# Reading a minibinder interface on Hypp759

The target is the Hypp759 protein from Branchiostoma, or possibly one domain of it: MCVLKKNNFDSVLKVEIVDSRGQTVRCRKSLLYGQSEFFREKFAKQAIQTEEKTVVTLGEGIRAEDLRSLLEMLKKGRVSSDISKVFRVASVAKKLRFQTALALCRERVLLELGENNCASIARTAHLLNLPDLENAALEFAPNNVNWK

The starting binder has 74 residues: NKPIEELIDLFEKYFDGEDFTKEDLEDATLLFFMLVKQAIREYGDENKKKRIKFIKKIKKVYIKIVKKILKSLQ

The predicted pose of the binder on its target:
Amino acid sequence: MCVLKKNNFDSVLKVEIVDSRGQTVRCRKSLLYGQSEFFREKFAKQAIQTEEKTVVTLGEGIRAEDLRSLLEMLKKGRVSSDISKVFRVASVAKKLRFQTALALCRERVLLELGENNCASIARTAHLLNLPDLENAALEFAPNNVNWK
Amino acid sequence: NKPIEELIDLFEKYFDGEDFTKEDLEDATLLFFMLVKQAIREYGDENKKKRIKFIKKIKKVYIKIVKKILKSLQ
């Protein structure tokens, strides 16, 4: 009688994601496949290996902590009230092509737009290469010649 | 490396339970795509008949698993 091990495919269904500093995030491949074009492309190239876990190394400048925050945001459906954290998650979402997460971050930042912060938001969006968000902030105050 | 026939059997056995979640449906769908892609990689045009045979078997197993999971989620 063959004993069926429930976790025969656990190593196939899970992934360990490692940043350049050795910090890790562990999650289901199916979550990443559904949410990220970067991971979807990564997993599409892999042969099925039942004896080895899947490890993906992130490029320089992407912190595991920020990816963990991104994944938690997707699970809970809530976006941090800390705008600097929202921008860090948005940057990772753009780099790893998490379109739903990026849209959530963009929506959150747009809700905070006002006369007192639109220049700061535009500058931050520019530095993080988030042009849609940069443009939205610039359109909010089109005639502000004192943007410094 | 396991042959594709063994992987299909493992796929069916892995979902041979009763308490399924929405995550199980997502995982089964990913495994389905991975198995189909592996059959395509392993059986090129010179083995087209085998490729079609295995893809049909993978689809049959997947549909059976999905029906089981959806019934459990009701």
């Amino acid at each position: 009688m063959c004993v069926l091990k429930k976790n025969n495919f656990d190593s196939v269904l899970k992934v360990e994601i490692v940043d350049s500093r050795g910090q890790t995030v562990r999650c289901r491949k199916s979550l990443l496949y559904g949410q990220s074009e970067f991971f979807r492309e990564k997993f599409a190239k892999q042969a099925i290996q039942t004896e080895e876990k899947t490890v993906v190394t992130l490029g320089e400048g992407i912190r595991a902590e920020d990816l963990r925050s991104l994944l938690e945001m997707l699970k809970k459906g809530r976006v941090s009230s800390d705008i600097s954290k929202v921008f860090r998650v948005a940057s990772v979402a753009k780099k790893l092509r998490f379109q739903t997460a990026l849209a959530l971050c963009r929506e959150r930042v747009l809700l905070e737009l006002g006369e007192n912060n639109c220049a700061s938001i535009a500058r931050t969006a520019h530095l993080l290469n988030l042009p849609d968000l940069e443009n939205a902030a610039l359109e909010f105050a089109p005639n502000n010649v004192n943007w410094k | 490396n396991k042959p594709i026939e063994e992987l299909i059997d493992l796929f069916e056995k892995y979902f041979d339970g009763e308490d399924f979640t929405k995550e199980d449906l997502e995982d089964a769908t990913l495994l389905f795509f991975m198995l189909v892609k592996q059959a395509i990689r392993e059986y090129g045009d010179e083995n087209k008949k085998k490729r079609i045979k295995f893809i049909k078997k993978i689809k049959k197993v997947y549909i059976k698993i999905v029906k089981k999971i959806l019934k459990s989620l009701q």

The target site includes the nonpolar side chains of F9, V12, L13, Y33, F43 and I48, the polar R28 and S30, and a loop running from Q46 to E51. The binder meets it mainly with two helices. Positions 7 to 14 lie in the first, and positions 23 to 41 in the second.

Nothing here is measured: every structure and outcome is a computed prediction. Each mutant is built on the baseline, the best design so far, and compared with it. Mutated positions always belong to the binder.

## Y to Q at position 14

Y14 lies against target F9 and L13 and hydrogen-bonds to target D10. Predicted affinity improves with glutamine, and this mutant becomes the baseline.

Q14 keeps only the F9 contact, while binder L7 also reaches F9. The contacts do not readily explain the gain.

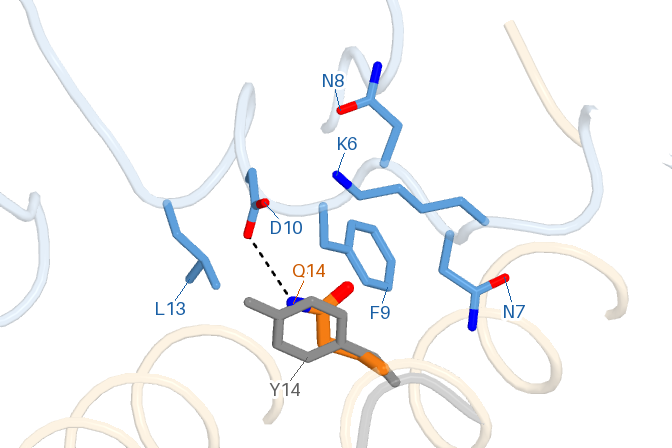
Y to Q at position 14 near target F9, D10 and L13, with the old side chain gray, the new one orange and target residues blue. Dashes in these pictures mark polar contacts in a single prediction; the text goes by what most predictions agree on, which may be fewer bonds.

## M to Q at position 34

M34 rests against target V12 and I48. Against the baseline, the mutant is computed to bind worse.

Q34 only grazes these residues and target Q46. A polar amide is probably a poor substitute for methionine between nonpolar side chains.

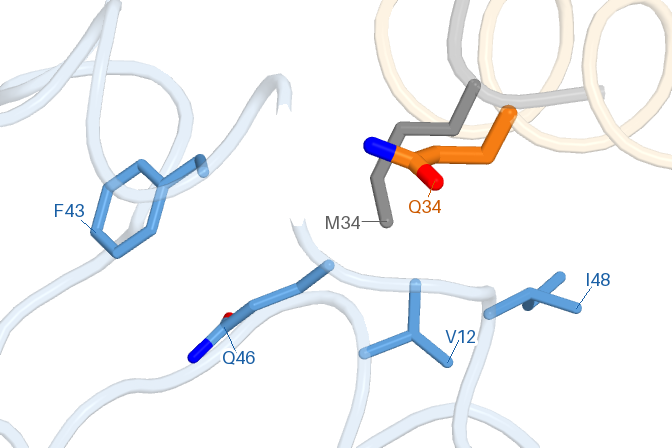
M to Q at position 34, with target V12, F43, Q46 and I48.

## D to N at position 27

D27 forms a salt bridge with target R28, hydrogen-bonds to S30 and touches L13. The mutation is predicted to lower affinity sharply.

No reliable bound arrangement emerges. Asparagine has nearly the shape of aspartate but no charge, which suggests that the salt bridge matters greatly.

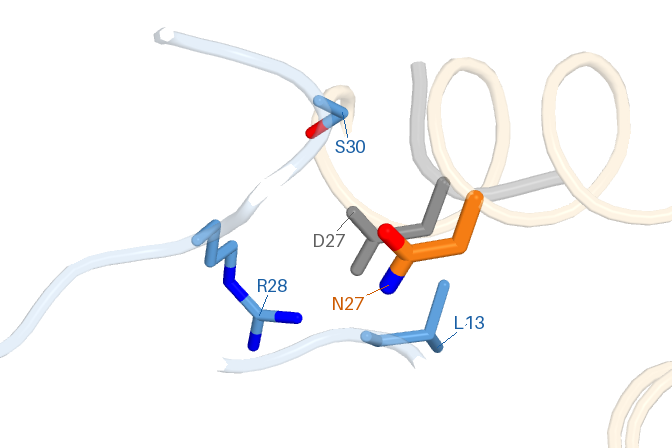
D to N at position 27, overlaid on the baseline pose, with target L13, R28 and S30.

## L to I at position 10, D to E at position 27

L10 touches target F9, and D27 engages L13, R28 and S30. If the binder takes on both mutations, its engagement is expected to be severely impaired.

The binder cannot be placed with confidence. Glutamate keeps the charge but may reach too far, although the branched isoleucine could also be responsible.

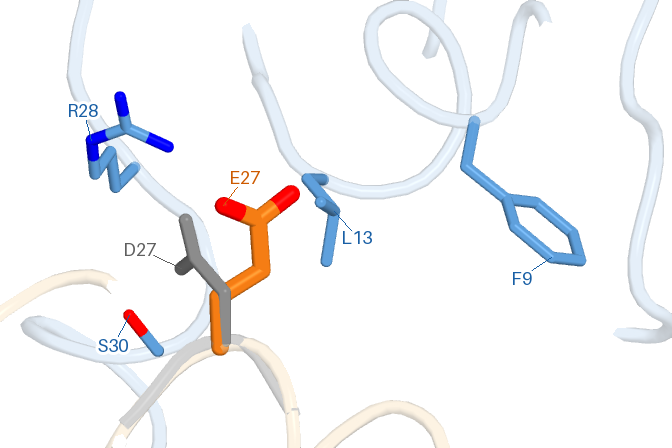
D to E at position 27, overlaid on the baseline pose, with target F9, L13, R28 and S30.

## Q to L at position 38, R to L at position 41

Q38 hydrogen-bonds to the backbone of target I48, and R41 brushes A44, Q46 and A47. In the model, this pair appears to hurt binding.

L38 only skims I48, and L41 has no lasting partner. Leucine side chains cannot hydrogen-bond, so they may offer little to the loop's backbone.

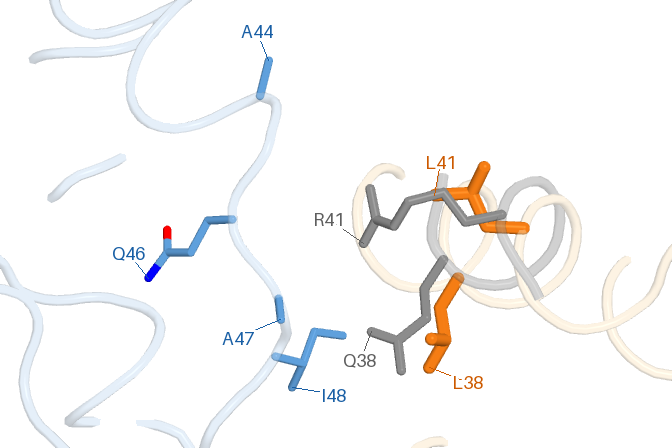
Q to L at position 38 and R to L at position 41, with target A44, Q46, A47 and I48.

## E to Q at position 26

E26 makes only faint contact with target S30. With glutamine, the predicted interaction is essentially unaffected, and the baseline stays.

Q26 hydrogen-bonds to target R28. Charge seems far more dispensable here than at position 27.

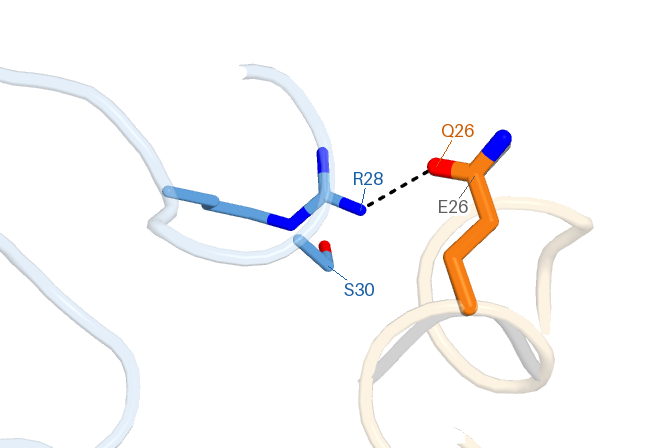
E to Q at position 26, with target R28 and S30.

## K to Y at position 13, L to I at position 31

K13 grazes target N7, while L31 sits against F9 and L13. Predicted affinity is reduced.

Y13 meets target K6, and I31 keeps both of leucine's partners. Isoleucine may fit the helix less well, but the contacts reveal no clear cause.

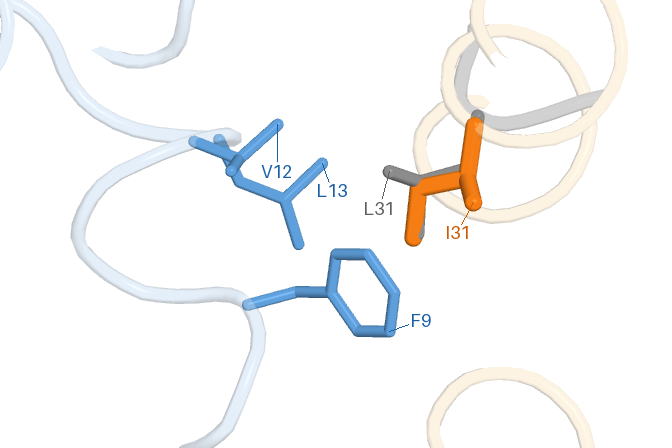
L to I at position 31, with target F9, V12 and L13.

## F to L at position 11, L to Q at position 35

F11 lightly touches target F9, and L35 leans on I48. The computed comparison puts this mutant far below the baseline.

Its placement is uncertain. Glutamine may disrupt nonpolar packing at I48, or losing the ring at position 11 may unsettle the binder.

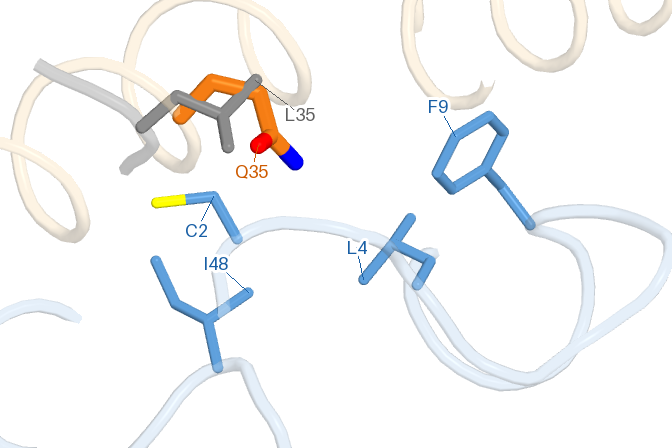
L to Q at position 35, with target C2, L4, F9 and I48.

## Q to W at position 38, R to W at position 41

Q38 bonds to the backbone of target I48, and R41 skims the neighbouring residues. The pair is predicted to roughly preserve affinity and is not carried forward.

The binder shifts. W38 contacts target M1, I48 and Q49, and W41 meets I48, but binder L7 and L35 lose I48. The new packing may simply offset the old.

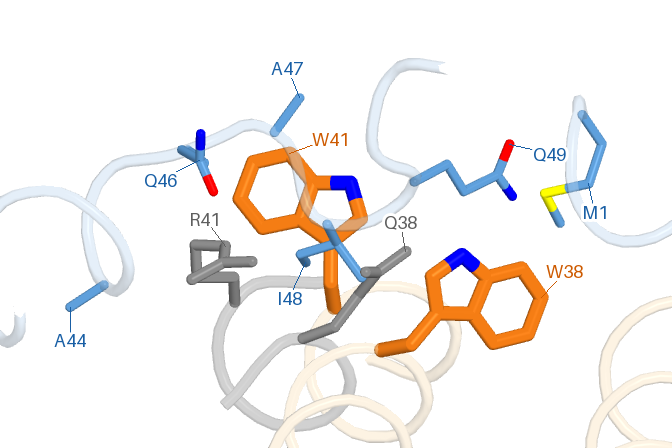
Q to W at position 38 and R to W at position 41, with target M1, A44 and Q46 to Q49.

## L to K at position 31, K to R at position 37

L31 covers target F9 and L13, while K37 brushes Y33 and A44. With both mutations, modelled engagement is badly impaired.

No trustworthy pose is found. Burying a charge against F9 and L13 is the likelier cause, though the arginine is not tested alone.

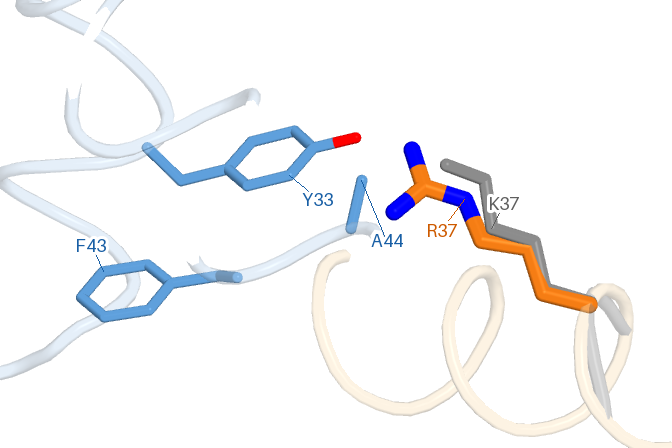
K to R at position 37, overlaid on the baseline pose, with target Y33, F43 and A44.

## E to W at position 23, K to F at position 37

E23 lies against target R28, and K37 grazes Y33 and A44. The pair looks neutral for predicted binding, so the baseline stands.

W23 reaches target F9 and L13, and F37 rests on A44. Binder L7 and L10 lose F9, however, which may cancel any benefit.

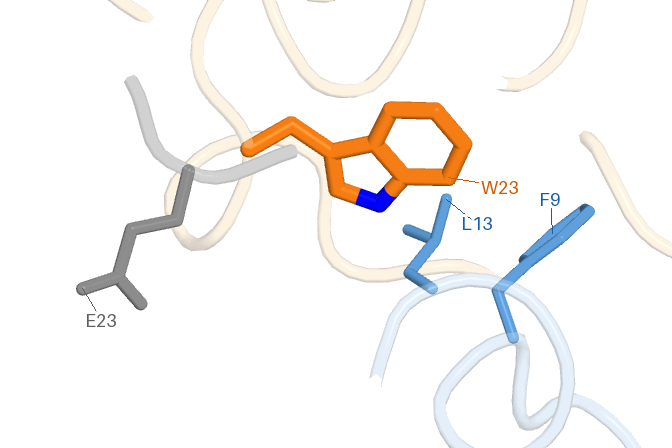
E to W at position 23, with the old binder overlaid on the new pose, beside target F9 and L13.

## F to Y at position 11, R to Q at position 41

F11 has slight contact with target F9, as R41 does with A44, Q46 and A47. The computed interaction is about the same, and neither mutation is kept.

Y11 still brushes F9, and Q41 finds no steady partner. Both positions seem peripheral in this baseline.

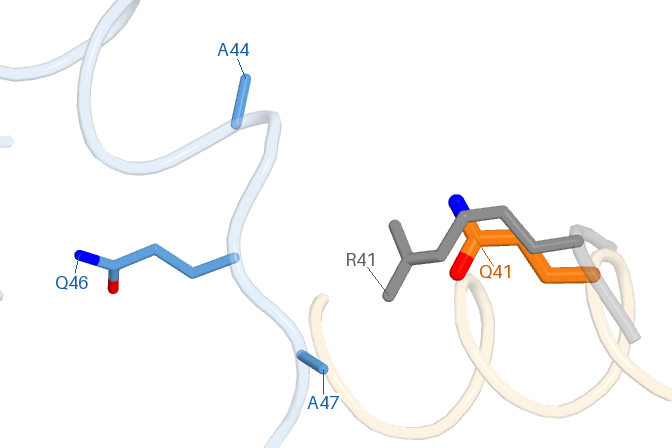
R to Q at position 41, with target A44, Q46 and A47.

## K to L at position 13, D to H at position 27

K13 skims target N7, and D27 engages L13, R28 and S30. Predicted affinity falls steeply.

The model gives no dependable pose. Histidine is bulkier than aspartate and lacks its negative charge, a plausible cause, though L13 of the binder may contribute.

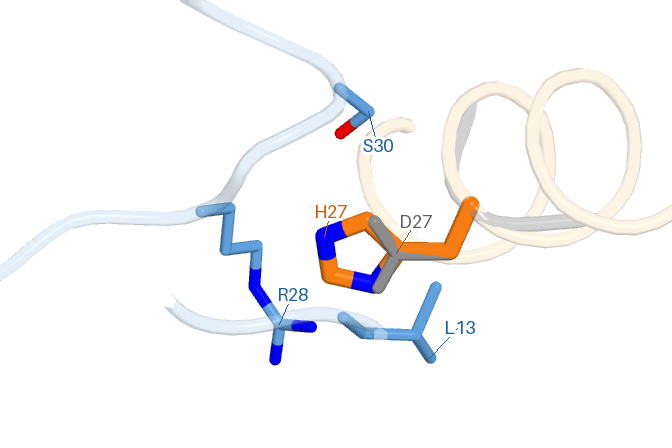
D to H at position 27, overlaid on the baseline pose, with target L13, R28 and S30.

## L to A at position 10, L to F at position 30

L10 touches target F9, and L30 lies against K29, S30 and Y33. This mutant is computed to bind better and becomes the baseline.

A10 still touches F9. F30 keeps leucine's partners and adds target L13 and F43. The ring probably fills this nonpolar space more fully, although its effect cannot be separated from alanine's.

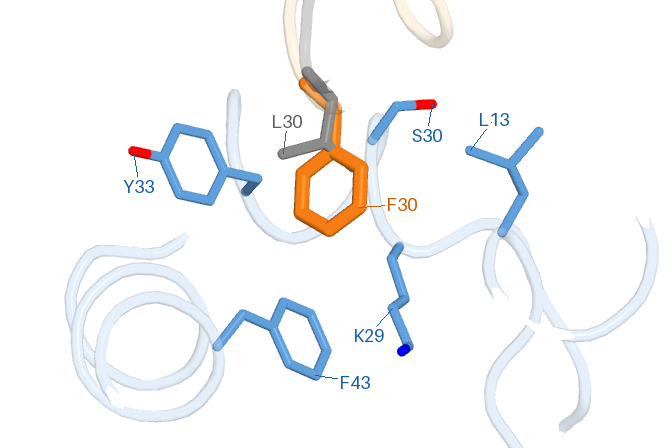
L to F at position 30, with target L13, K29, S30, Y33 and F43.

## F to V at position 30, R to K at position 41

F30 spans target L13, K29, S30, Y33 and F43, and R41 now hydrogen-bonds to the backbone of Q46. The pair is predicted to be strongly affinity-lowering.

V30 loses L13 and F43, while K41 bonds to the backbone of target K45. Valine probably leaves a gap, though lysine may share the blame.

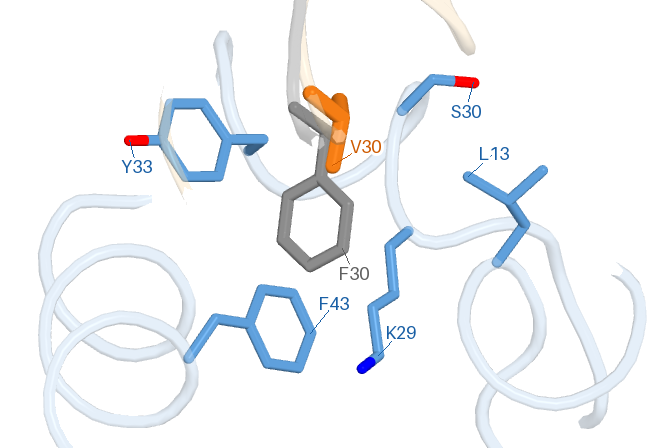
F to V at position 30, with target L13, K29, S30, Y33 and F43.

## L to I at position 31, R to L at position 41

L31 contacts target F9 and L13, and R41 bonds to the backbone of Q46. Given these mutations, the binder is expected to engage less well.

I31 keeps its partners, but L41 has no stable contact and binder F30 loses target L13. Each mutation also appears in an earlier, weaker mutant, yet neither is isolated.

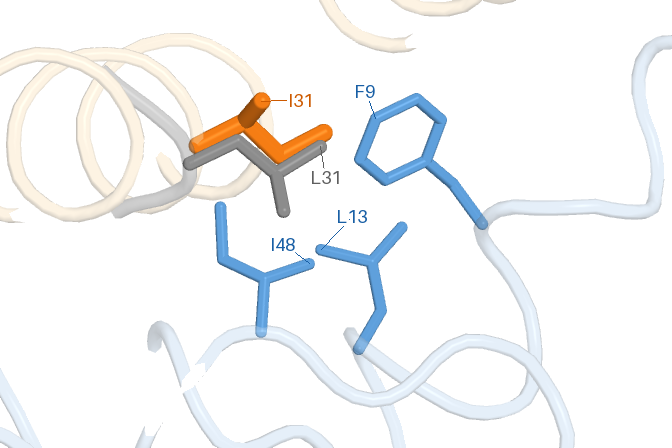
L to I at position 31, with target F9, L13 and I48.

## A to M at position 10, K to I at position 37

A10 touches target F9, and K37 now rests on A44. The pair appears to help modelled binding, and both mutations are kept.

M10 reaches target N8, F9 and T50, while I37 stays on A44. Methionine's reach and isoleucine's nonpolar surface could each contribute.

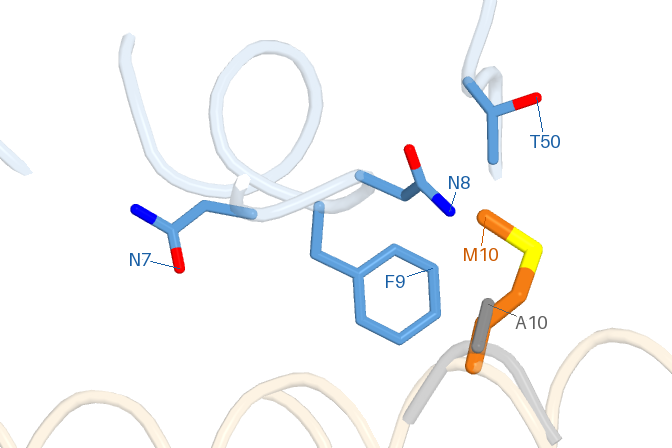
A to M at position 10, with target N7, N8, F9 and T50.

## The final design

This last mutant is the best overall: NKPIEELIDMFEKQFDGEDFTKEDLEDATFLFFMLVIQAIREYGDENKKKRIKFIKKIKKVYIKIVKKILKSLQ

It differs from the start by L to M at position 10, Y to Q at position 14, L to F at position 30 and K to I at position 37. It is predicted to bind far better, with a confidently modelled interface.

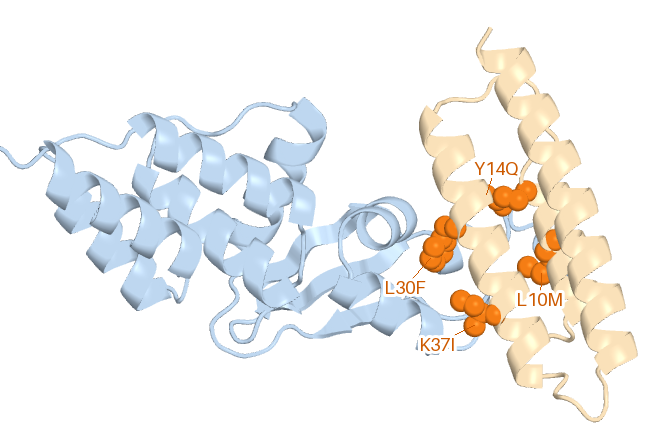
The final complex, with the target pale blue, the binder pale orange and the changed side chains as orange spheres.

## What this target wants

The predictions favour aspartate at binder position 27, facing target R28 and S30. Every mutant replacing it fares far worse, including asparagine alone.

Around it they favour nonpolar packing: phenylalanine at 30 reaching target L13 and F43, leucine at 31 against F9 and L13, and methionine at 34 and leucine at 35 against I48. Glutamine is preferred to tyrosine at 14, and methionine at 10 with isoleucine at 37 is favoured as a pair. Binder Q38 and R41 supply hydrogen bonds to the target backbone, though some substitutions there are tolerated, as at 23 and 26.

The predictions argue against a polar residue at 34. Less directly, since these mutations come in pairs, they also discourage a small side chain at 30, lysine or isoleucine at 31, glutamine at 35 and leucine at 41. Extra contacts alone are no guide, as the tryptophan mutants show.